The starting design is an 80-residue minibinder with three helices, and it has no well-defined position on its target. That target is a zincin-like metallopeptidase toxin domain-containing protein from Flavobacteriales, possibly just one domain of it.

Target sequence: MEKILDEVFGFGDEVADHALTPAEKRVKDKNRRGQEKYERKNKKYSPDNIKGDGVLGGKVLSEADIEDWAKVLRKKFGTSLKKVDKFEDPRALAQFDPNTNTILYKENVTEYLMAHEHYHAEEMYHLGFDEYVKDAPLSNVLERDFTSENWQRLYKREKYVYDKLLKSAKDFNLNGDELNHAFYYFDGKILLELEKRKIKIPKM

Starting binder: MTRKEVYLEHLKELEEAGKAFKDPEIKKVFEKLLKKLRKAVEKYKGSSDEEIVKLFWKLHALLSFIVINKDELEEEAEKQ

In silico complex, binder last:
Amino acid sequence: MEKILDEVFGFGDEVADHALTPAEKRVKDKNRRGQEKYERKNKKYSPDNIKGDGVLGGKVLSEADIEDWAKVLRKKFGTSLKKVDKFEDPRALAQFDPNTNTILYKENVTEYLMAHEHYHAEEMYHLGFDEYVKDAPLSNVLERDFTSENWQRLYKREKYVYDKLLKSAKDFNLNGDELNHAFYYFDGKILLELEKRKIKIPKM
Amino acid sequence: MTRKEVYLEHLKELEEAGKAFKDPEIKKVFEKLLKKLRKAVEKYKGSSDEEIVKLFWKLHALLSFIVINKDELEEEAEKQ
């Protein structure tokens, strides 16, 4: 178990542990533990064991960070931020609402979650409202009732965000668990549903 | 497009993201994992593939290495 997970970090044969500084060893051990948690969760293809305020080991945004985000979002996309107490889906920690061009967030939102939702706002800014919401599922429709077009639109939305997050991972200090969460949403959830339902994977 | 083509597209995005690595030893490990992933994707037969998902996970974890290590290294330097 532990030997296999050390291979993910890539220091086995090429960099011995005793050659690392204490700080580097602590980071290696932290990433190994995060990988072990992710592997347990991803056997079920579920991102749902979010624990603590810094979900996925991410940076929780301060009030000052949120004010900075609010200024950037308003200037770039005309997007608003609104703090909420709860979401209808209790697993949700942040959401982009196209109807109001607003990112909704709960207390202790992380930089990853804000960056994730801001890329949804960016996509709508580029496409315009009508094209962004075209074929998307209505909020009151259960997943079992999603049309093929609904699933294809959701795939496009989450793949857009993942591609952007991957390119900006350093800019937002994203960790491996956060990148895996973004990847899981389109591969482990949406793409799997496309295959199960024999829906054509759309071209971006 | 096929799921294999999707994985090839993701592999290209990982290659681009990995260009940000400056440490040649980390870059070498990242490139080894990319080679393993490409080989696994080439063999992909259109069903769920746990090895492909695990390789993506390993590459994502390695991409975060510099960010995490930078924070830990900066914290250590401040103590001196």
């Amino acid at each position: 178990m532990e030997k296999i997970l050390d291979e993910v970090f890539g220091f086995g044969d090429e960099v011995a542990d005793h050659a690392l500084t204490p700080a580097e060893k602590r980071v290696k051990d932290k990433n190994r533990r995060g990988q072990e948690k992710y592997e347990r969760k991803n056997k079920k293809y579920s991102p749902d064991n979010i624990k603590g305020d810094g979900v996925l080991g991410g940076k929780v945004l301060s009030e000052a960070d949120i004010e900075d985000w609010a200024k950037v979002l308003r200037k770039k996309f005309g997007t608003s931020l609104k703090k909420v107490d709860k979401f209808e889906d209790p697993r949700a920690l942040a959401q982009f609402d196209p109807n109001t061009n607003t990112i909704l967030y709960k207390e202790n939102v992380t930089e990853y979650l804000m960056a994730h939702e801001h890329y949804h706002a960016e996509e709508m800014y580029h496409l315009g409202f009508d094209e962004y919401v075209k074929d998307a599922p209505l909020s009151n429709v259960l997943e079992r009732d999603f049309t093929s077009e609904n699933w294809q639109r959701l795939y496009k939305r989450e793949k857009y965000v993942y591609d952007k997050l991957l390119k900006s991972a350093k800019d937002f200090n994203l960790n491996g668990d956060e990148l895996n969460h973004a990847f899981y949403y389109f591969d482990g959830k949406i793409l799997l549903e496309l295959e199960k339902r024999k829906i054509k994977i759309p071209k971006m | 497009m096929t799921r294999k083509e999707v994985y090839l597209e993701h592999l290209k995005e990982l290659e681009e993201a990995g260009k940000a690595f400056k440490d040649p030893e980390i870059k070498k490990v990242f490139e080894k994992l990319l080679k393993k992933l490409r080989k696994a994707v080439e063999k992909y037969k259109g069903s769920s593939d746990e090895e492909i998902v695990k390789l993506f996970w390993k590459l994502h974890a390695l991409l975060s290495f510099i960010v995490i290590n930078k924070d830990e290294l900066e914290e250590e330097a401040e103590k001196q």

Every structure and binding effect described here comes from computation, and none has been measured. Each step makes one swap in the binder and compares the result with the parent sequence, the best design up to that point.

## Step 1: S64V

Swapping Ser64 for valine in helix 3 leaves predicted binding essentially unchanged. A hydroxyl gives way to a branched nonpolar group, but neither version docks reliably, so there are no contacts to compare. Ser64 stays.

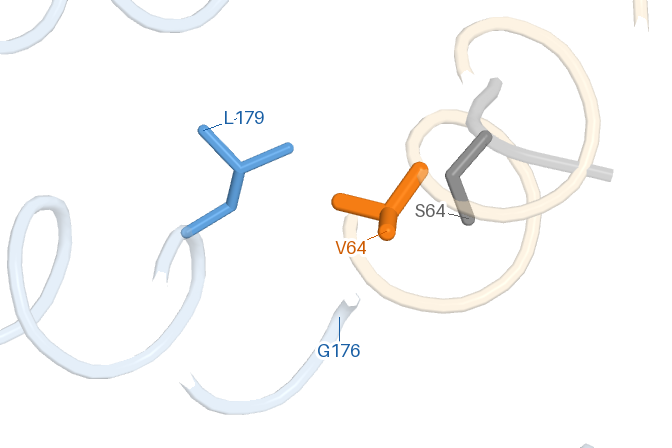
S64V near the target's Gly176 and Leu179, with the old side chain in gray, the new one in orange and target residues in blue. Only one of the repeated predictions is pictured each time, with dashes for its possible hydrogen bonds; the discussion ignores those that don't recur across predictions.

## Step 2: E76D

With E76D, late in helix 3, predicted affinity is about the same. Aspartate keeps the negative charge on a shorter side chain, and the binder's placement remains uncertain. The swap is dropped.

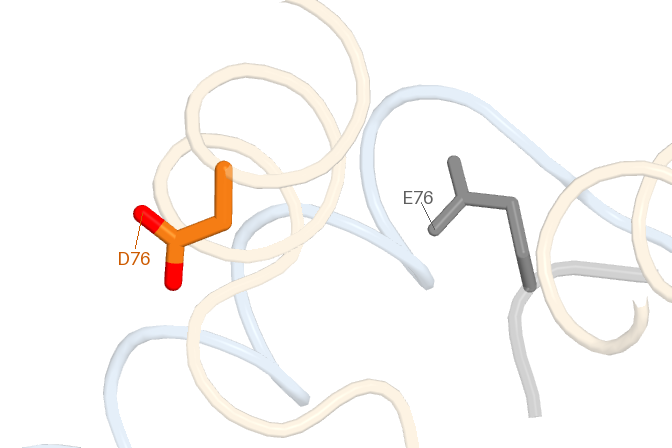
E76D, with no target residue close enough to be drawn.

## Step 3: F56E

The F56E variant is predicted to bind worse. It replaces an aromatic ring in helix 3 with a carboxylate, which is costly to bury. Lost nonpolar packing is a plausible cause, though without a dependable pose for either design, contacts cannot confirm it. Phe56 is retained.

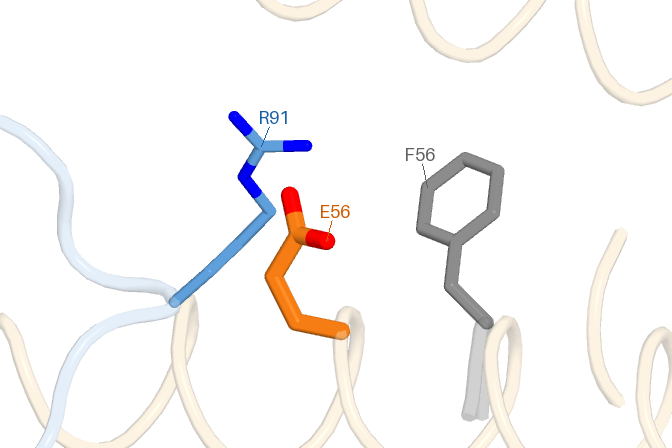
F56E, shown with the target's Arg91.

## Step 4: L33M

L33M, in helix 2, makes no clear difference to predicted binding. Methionine is a more flexible hydrophobic residue of similar size, and the binder still finds no definite site. Leu33 remains.

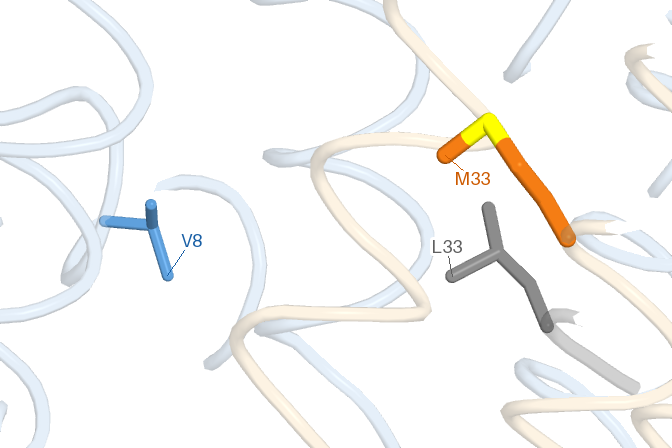
L33M, shown with the target's Val8.

## Step 5: V53Y

Predicted affinity holds roughly level after V53Y. Tyrosine adds a large ring and a hydroxyl to helix 3, yet the docking stays unresolved. The starting design is still the parent sequence.

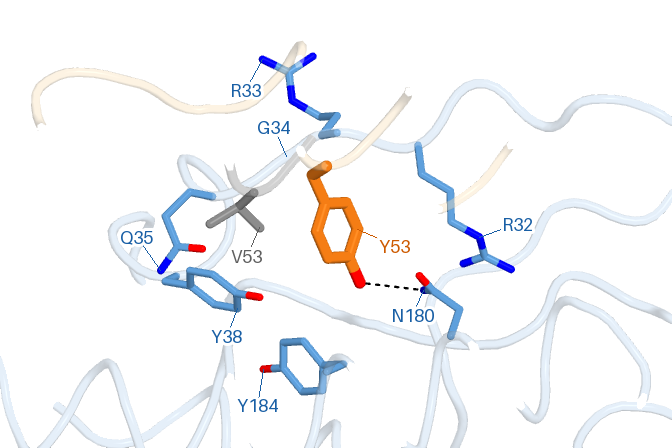
V53Y with the target's Arg32, Arg33, Gly34, Gln35, Tyr38, Asn180 and Tyr184.

## Step 6: S47G

Predicted binding is improved by S47G, in the loop leading into helix 3. The binder now takes a definite pose, although Gly47 itself makes no consistent contact with the target. The effect is presumably indirect: glycine allows backbone angles that serine disfavors, which may help the helices settle. This variant becomes the parent sequence.

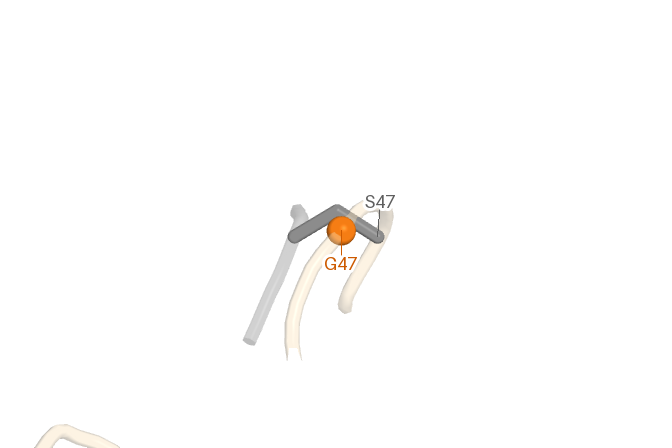
S47G, with no target residue near enough to appear.

## Step 7: H60N

Predicted affinity decreases with H60N. In the parent sequence, His60 of helix 3 hydrogen-bonds to the target's Tyr162 and Asn180 and packs against both, as well as Leu179 and Phe183. With asparagine, the pose becomes uncertain again. An amide can also form hydrogen bonds, but it probably lacks the reach and ring surface that this partly polar, partly hydrophobic site calls for. His60 stays.

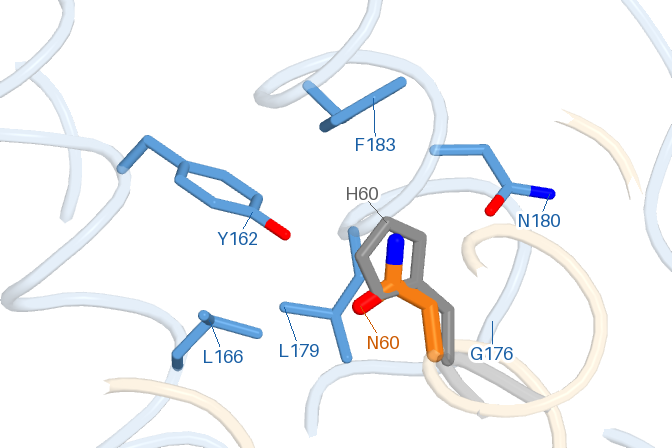
H60N among the target's Tyr162, Leu166, Gly176, Leu179, Asn180 and Phe183.

## Step 8: H10T

After H10T, in helix 1, predicted binding is much stronger. His10 lay against the target's Lys159 and Phe186, whereas the smaller Thr10 packs against Tyr162, and the binder shifts. Its Arg3 now meets the target's Glu195, and its Tyr7 packs and hydrogen-bonds with Asp187. Farther along the helix, the binder's Glu13 and Ala17 lose their packing with Asp163 and Leu166, respectively.

A likely reading is that the bulky histidine kept the start of helix 1 from seating well. Thr10 joins Gly47 in the parent sequence.

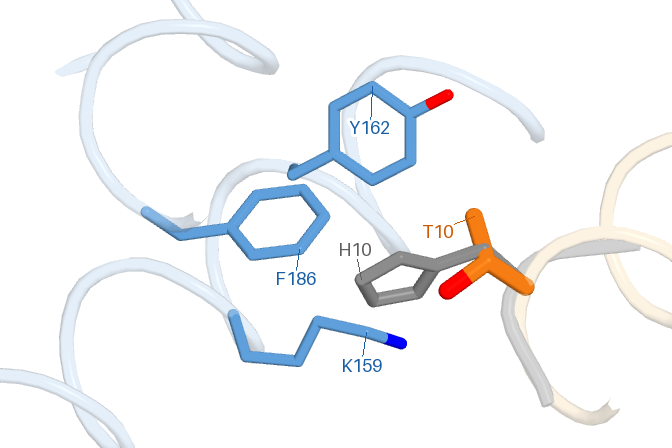
H10T with the target's Lys159, Tyr162 and Phe186.

## Step 9: A17I

A17I leaves predicted affinity about where it was. In helix 1, Ala17 only grazes the target's Leu166, while isoleucine packs against it.

The pose also moves. The binder's Ser64 gains a hydrogen bond to the target's Leu174 backbone, and Arg3 trades packing on Glu195 for Leu192. The binder's Trp57 and Leu63 lose their contacts with Lys28 and Leu179, and its Lys70 approaches the target's similarly charged Lys170. These gains and losses may cancel, and Ala17 is kept.

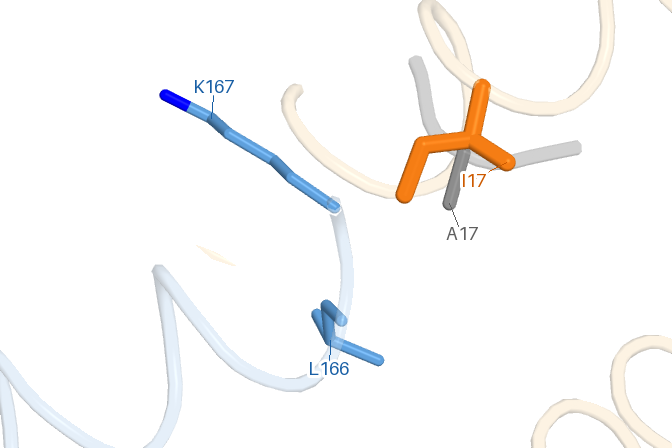
A17I beside the target's Leu166 and Lys167.

## Step 10: E13I

The binder is predicted to bind better with E13I. Glu13, in helix 1, formed a salt bridge with the target's Lys167. Isoleucine gives that up and packs against Asp163, Leu166 and Lys167. An exposed salt bridge is often worth little, so covering the leucine and the lysine's hydrocarbon stem may be the better use of this position. Removing a negative charge near Asp163 could also help.

As the pose adjusts, the binder's Val53 reaches the target's Phe183, Trp57 leaves Lys28 and Asn31, and Asp49 comes close to the like-charged Asp187. Ile13 is carried forward with Thr10 and Gly47.

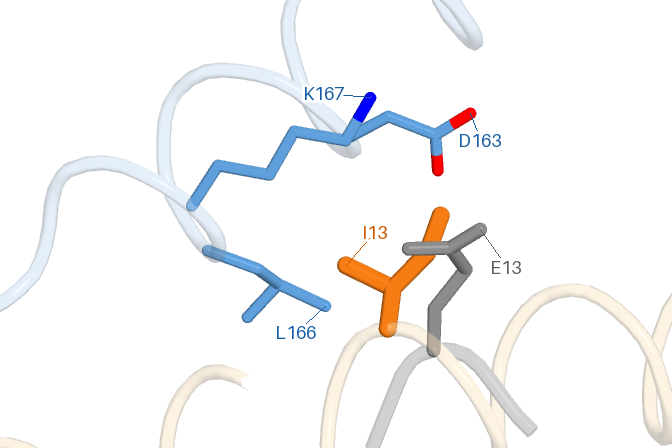
E13I with the target's Asp163, Leu166 and Lys167.

## Step 11: F56L

Predicted binding is virtually unchanged by F56L. Phenylalanine and leucine both pack against the target's Phe183. With a shift in pose, the binder's Tyr7 also reaches Phe183, Leu63 meets Ala169 and Glu9 forms a salt bridge with Lys159, while Thr10 loses the hydrogen bond it had with that lysine.

Taken with the earlier glutamate swap, this suggests that position 56 needs a hydrophobic side chain, though not necessarily an aromatic one. The parent sequence keeps Phe56.

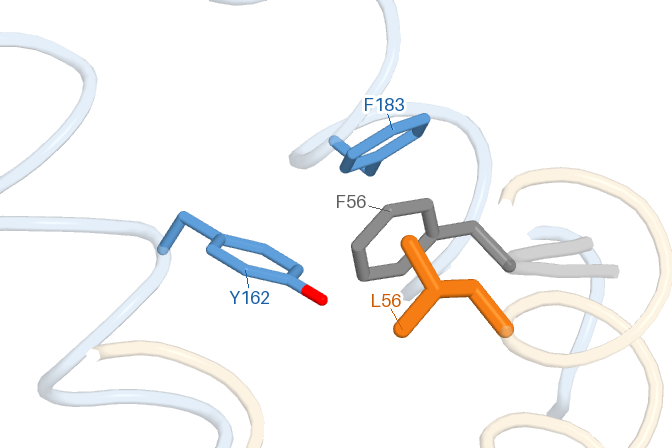
F56L with the target's Tyr162 and Phe183.

## Step 12: L14I

The L14I variant is predicted to bind about as well as the parent sequence. Both isomers pack against the target's Leu166 from helix 1, despite a change in pose. The contact appears to tolerate either branching pattern, and Leu14 stays.

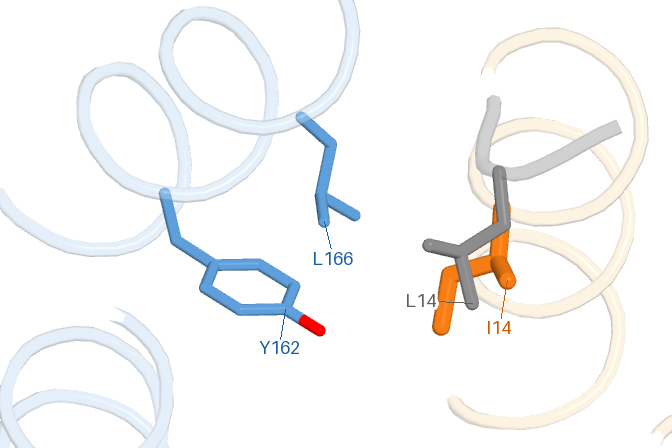
L14I with the target's Tyr162 and Leu166.

## Step 13: F65L

Predicted affinity barely moves with F65L. Phe65, in helix 3, only brushes the target's Gln35. In the shifted pose, leucine packs against the target's Tyr45 and Pro47, and the binder's Leu63 picks up Ala169. These contacts lie outside the main patch and bring no evident benefit, so the swap is left out.

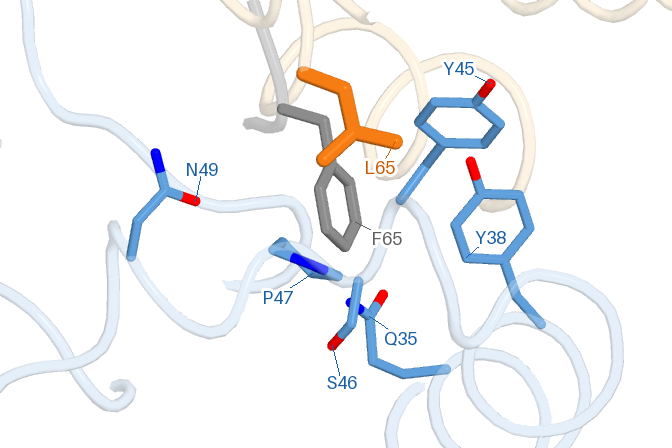
F65L with the target's Gln35, Tyr38, Tyr45, Ser46, Pro47 and Asn49.

## Step 14: A61G

A61G has no appreciable effect on predicted binding. Ala61, in helix 3, makes glancing contact with the target's Asn31 and Gly176. After the pose shifts, glycine is just as loosely placed by Gln35 and Gly176. The methyl group seems to contribute little to the interface, and the parent sequence is unaltered.

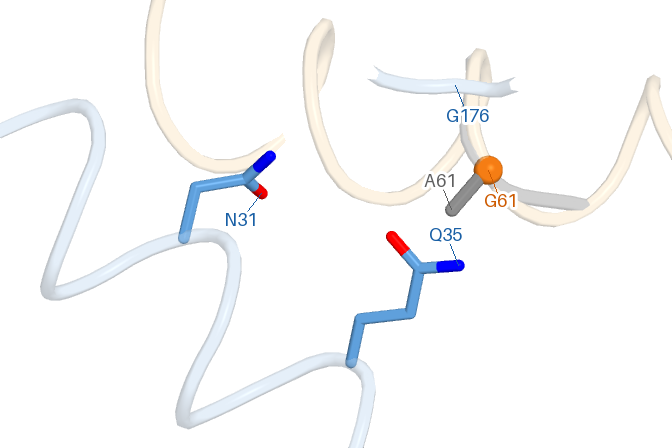
A61G near the target's Asn31, Gln35 and Gly176.

## Step 15: R3A

Predicted affinity decreases sharply with R3A. Near the start of helix 1, Arg3 forms salt bridges with the target's Asp187 and Glu195 and packs against Leu191 and Glu195. Alanine offers neither the charge nor the long stem, and the binder no longer docks reliably.

Arginine probably anchors this end of the helix, although the swap cannot separate the value of its charge from that of its packing. Arg3 is retained.

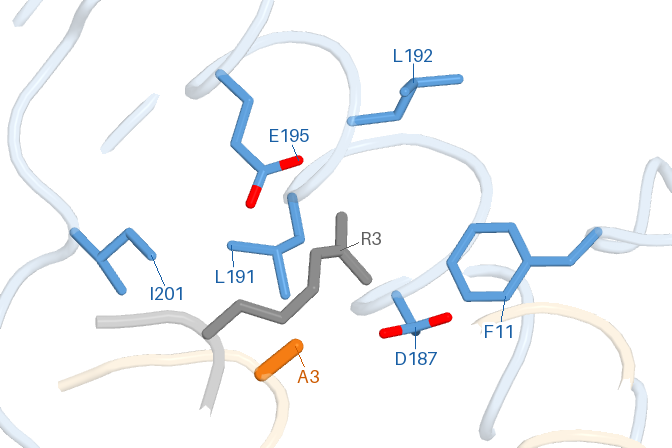
R3A with the target's Phe11, Asp187, Leu191, Leu192, Glu195 and Ile201.

## Step 16: L73F

With L73F, predicted binding is neither clearly stronger nor weaker. Leu73, toward the end of helix 3, has no persistent target contact, while phenylalanine reaches the target's Tyr45 in a shifted pose. As at position 65, touching this tyrosine brings no clear gain. Leu73 remains.

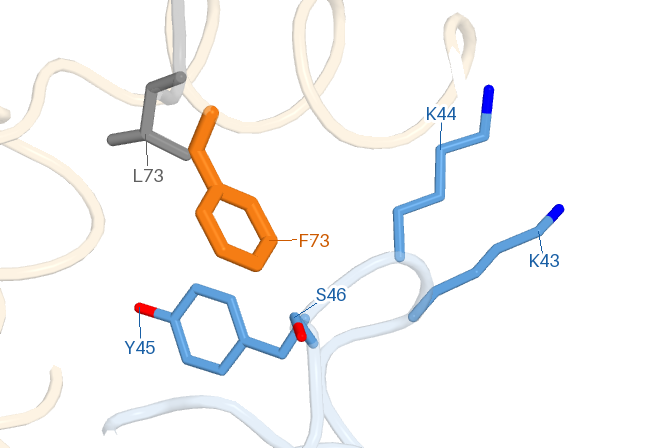
L73F with the target's Lys43, Lys44, Tyr45 and Ser46.

## Step 17: H60W

H60W makes predicted binding much weaker. His60 hydrogen-bonds to the target's Tyr162 and Asn180 while fitting against Leu179 and Phe183, and the tryptophan variant has no dependable pose. The indole is probably too large, and it lacks histidine's acceptor nitrogen. Since the smaller asparagine also reduces predicted binding, the site seems to select for both shape and hydrogen-bond geometry. His60 stays.

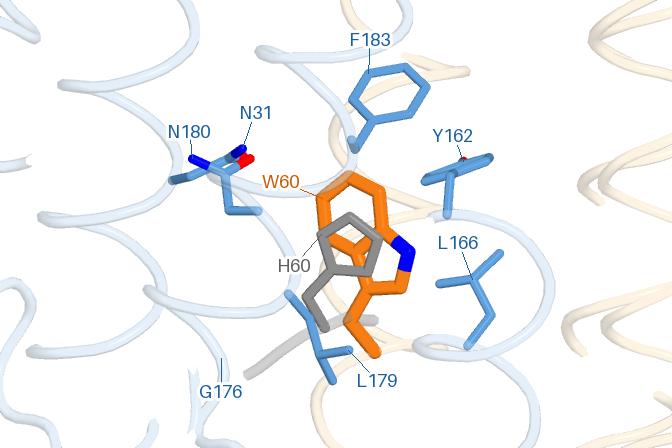
H60W among the target's Asn31, Tyr162, Leu166, Gly176, Leu179, Asn180 and Phe183.

## What this target wants

The best design overall comes from step 10 and carries S47G, H10T and E13I. It is predicted to bind far better than the starting design, through a confidently modelled interface built mainly from helices 1 and 3.

Final binder: MTRKEVYLETLKILEEAGKAFKDPEIKKVFEKLLKKLRKAVEKYKGGSDEEIVKLFWKLHALLSFIVINKDELEEEAEKQ

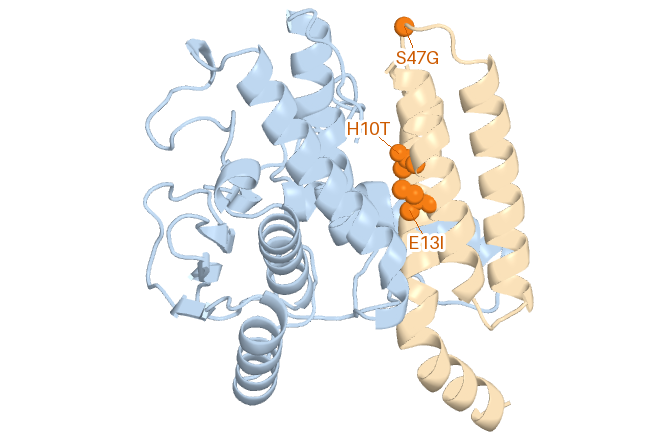
The final complex, with the target in pale blue, the binder in pale orange and side chains that differ from the start as orange spheres.

The predictions favor keeping two anchors from the starting design. Arg3 supplies a long, positive side chain for the target's Asp187 and Glu195. His60 supplies a compact, hydrogen-bonding ring among the target's Tyr162, Leu179, Asn180 and Phe183.

Along helix 1, they favor a small residue such as threonine at position 10, which packs on the target's Tyr162 and hydrogen-bonds to Lys159. Nonpolar side chains suit positions 13 and 14, over Leu166. In helix 3, phenylalanine or leucine at position 56 covers the target's Phe183, and glycine is favored at loop position 47.

Other contacts appear in the model but are untested by swaps. The binder's Met1 makes a backbone hydrogen bond with the target's Ile201, Tyr7 hydrogen-bonds to Asp187, and Ala20, Ile66 and Val67 pack against Lys170. The binder's Asp49 remains near Asp187, a possible repulsion that is also untested.

The predictions argue against trimming Arg3 to alanine, replacing His60 with asparagine or tryptophan, restoring histidine at position 10, or putting glutamate at 13 or 56. Extra packing at positions 17, 65 and 73 brings no predicted gain, so a new contact is not in itself a reason to keep a swap.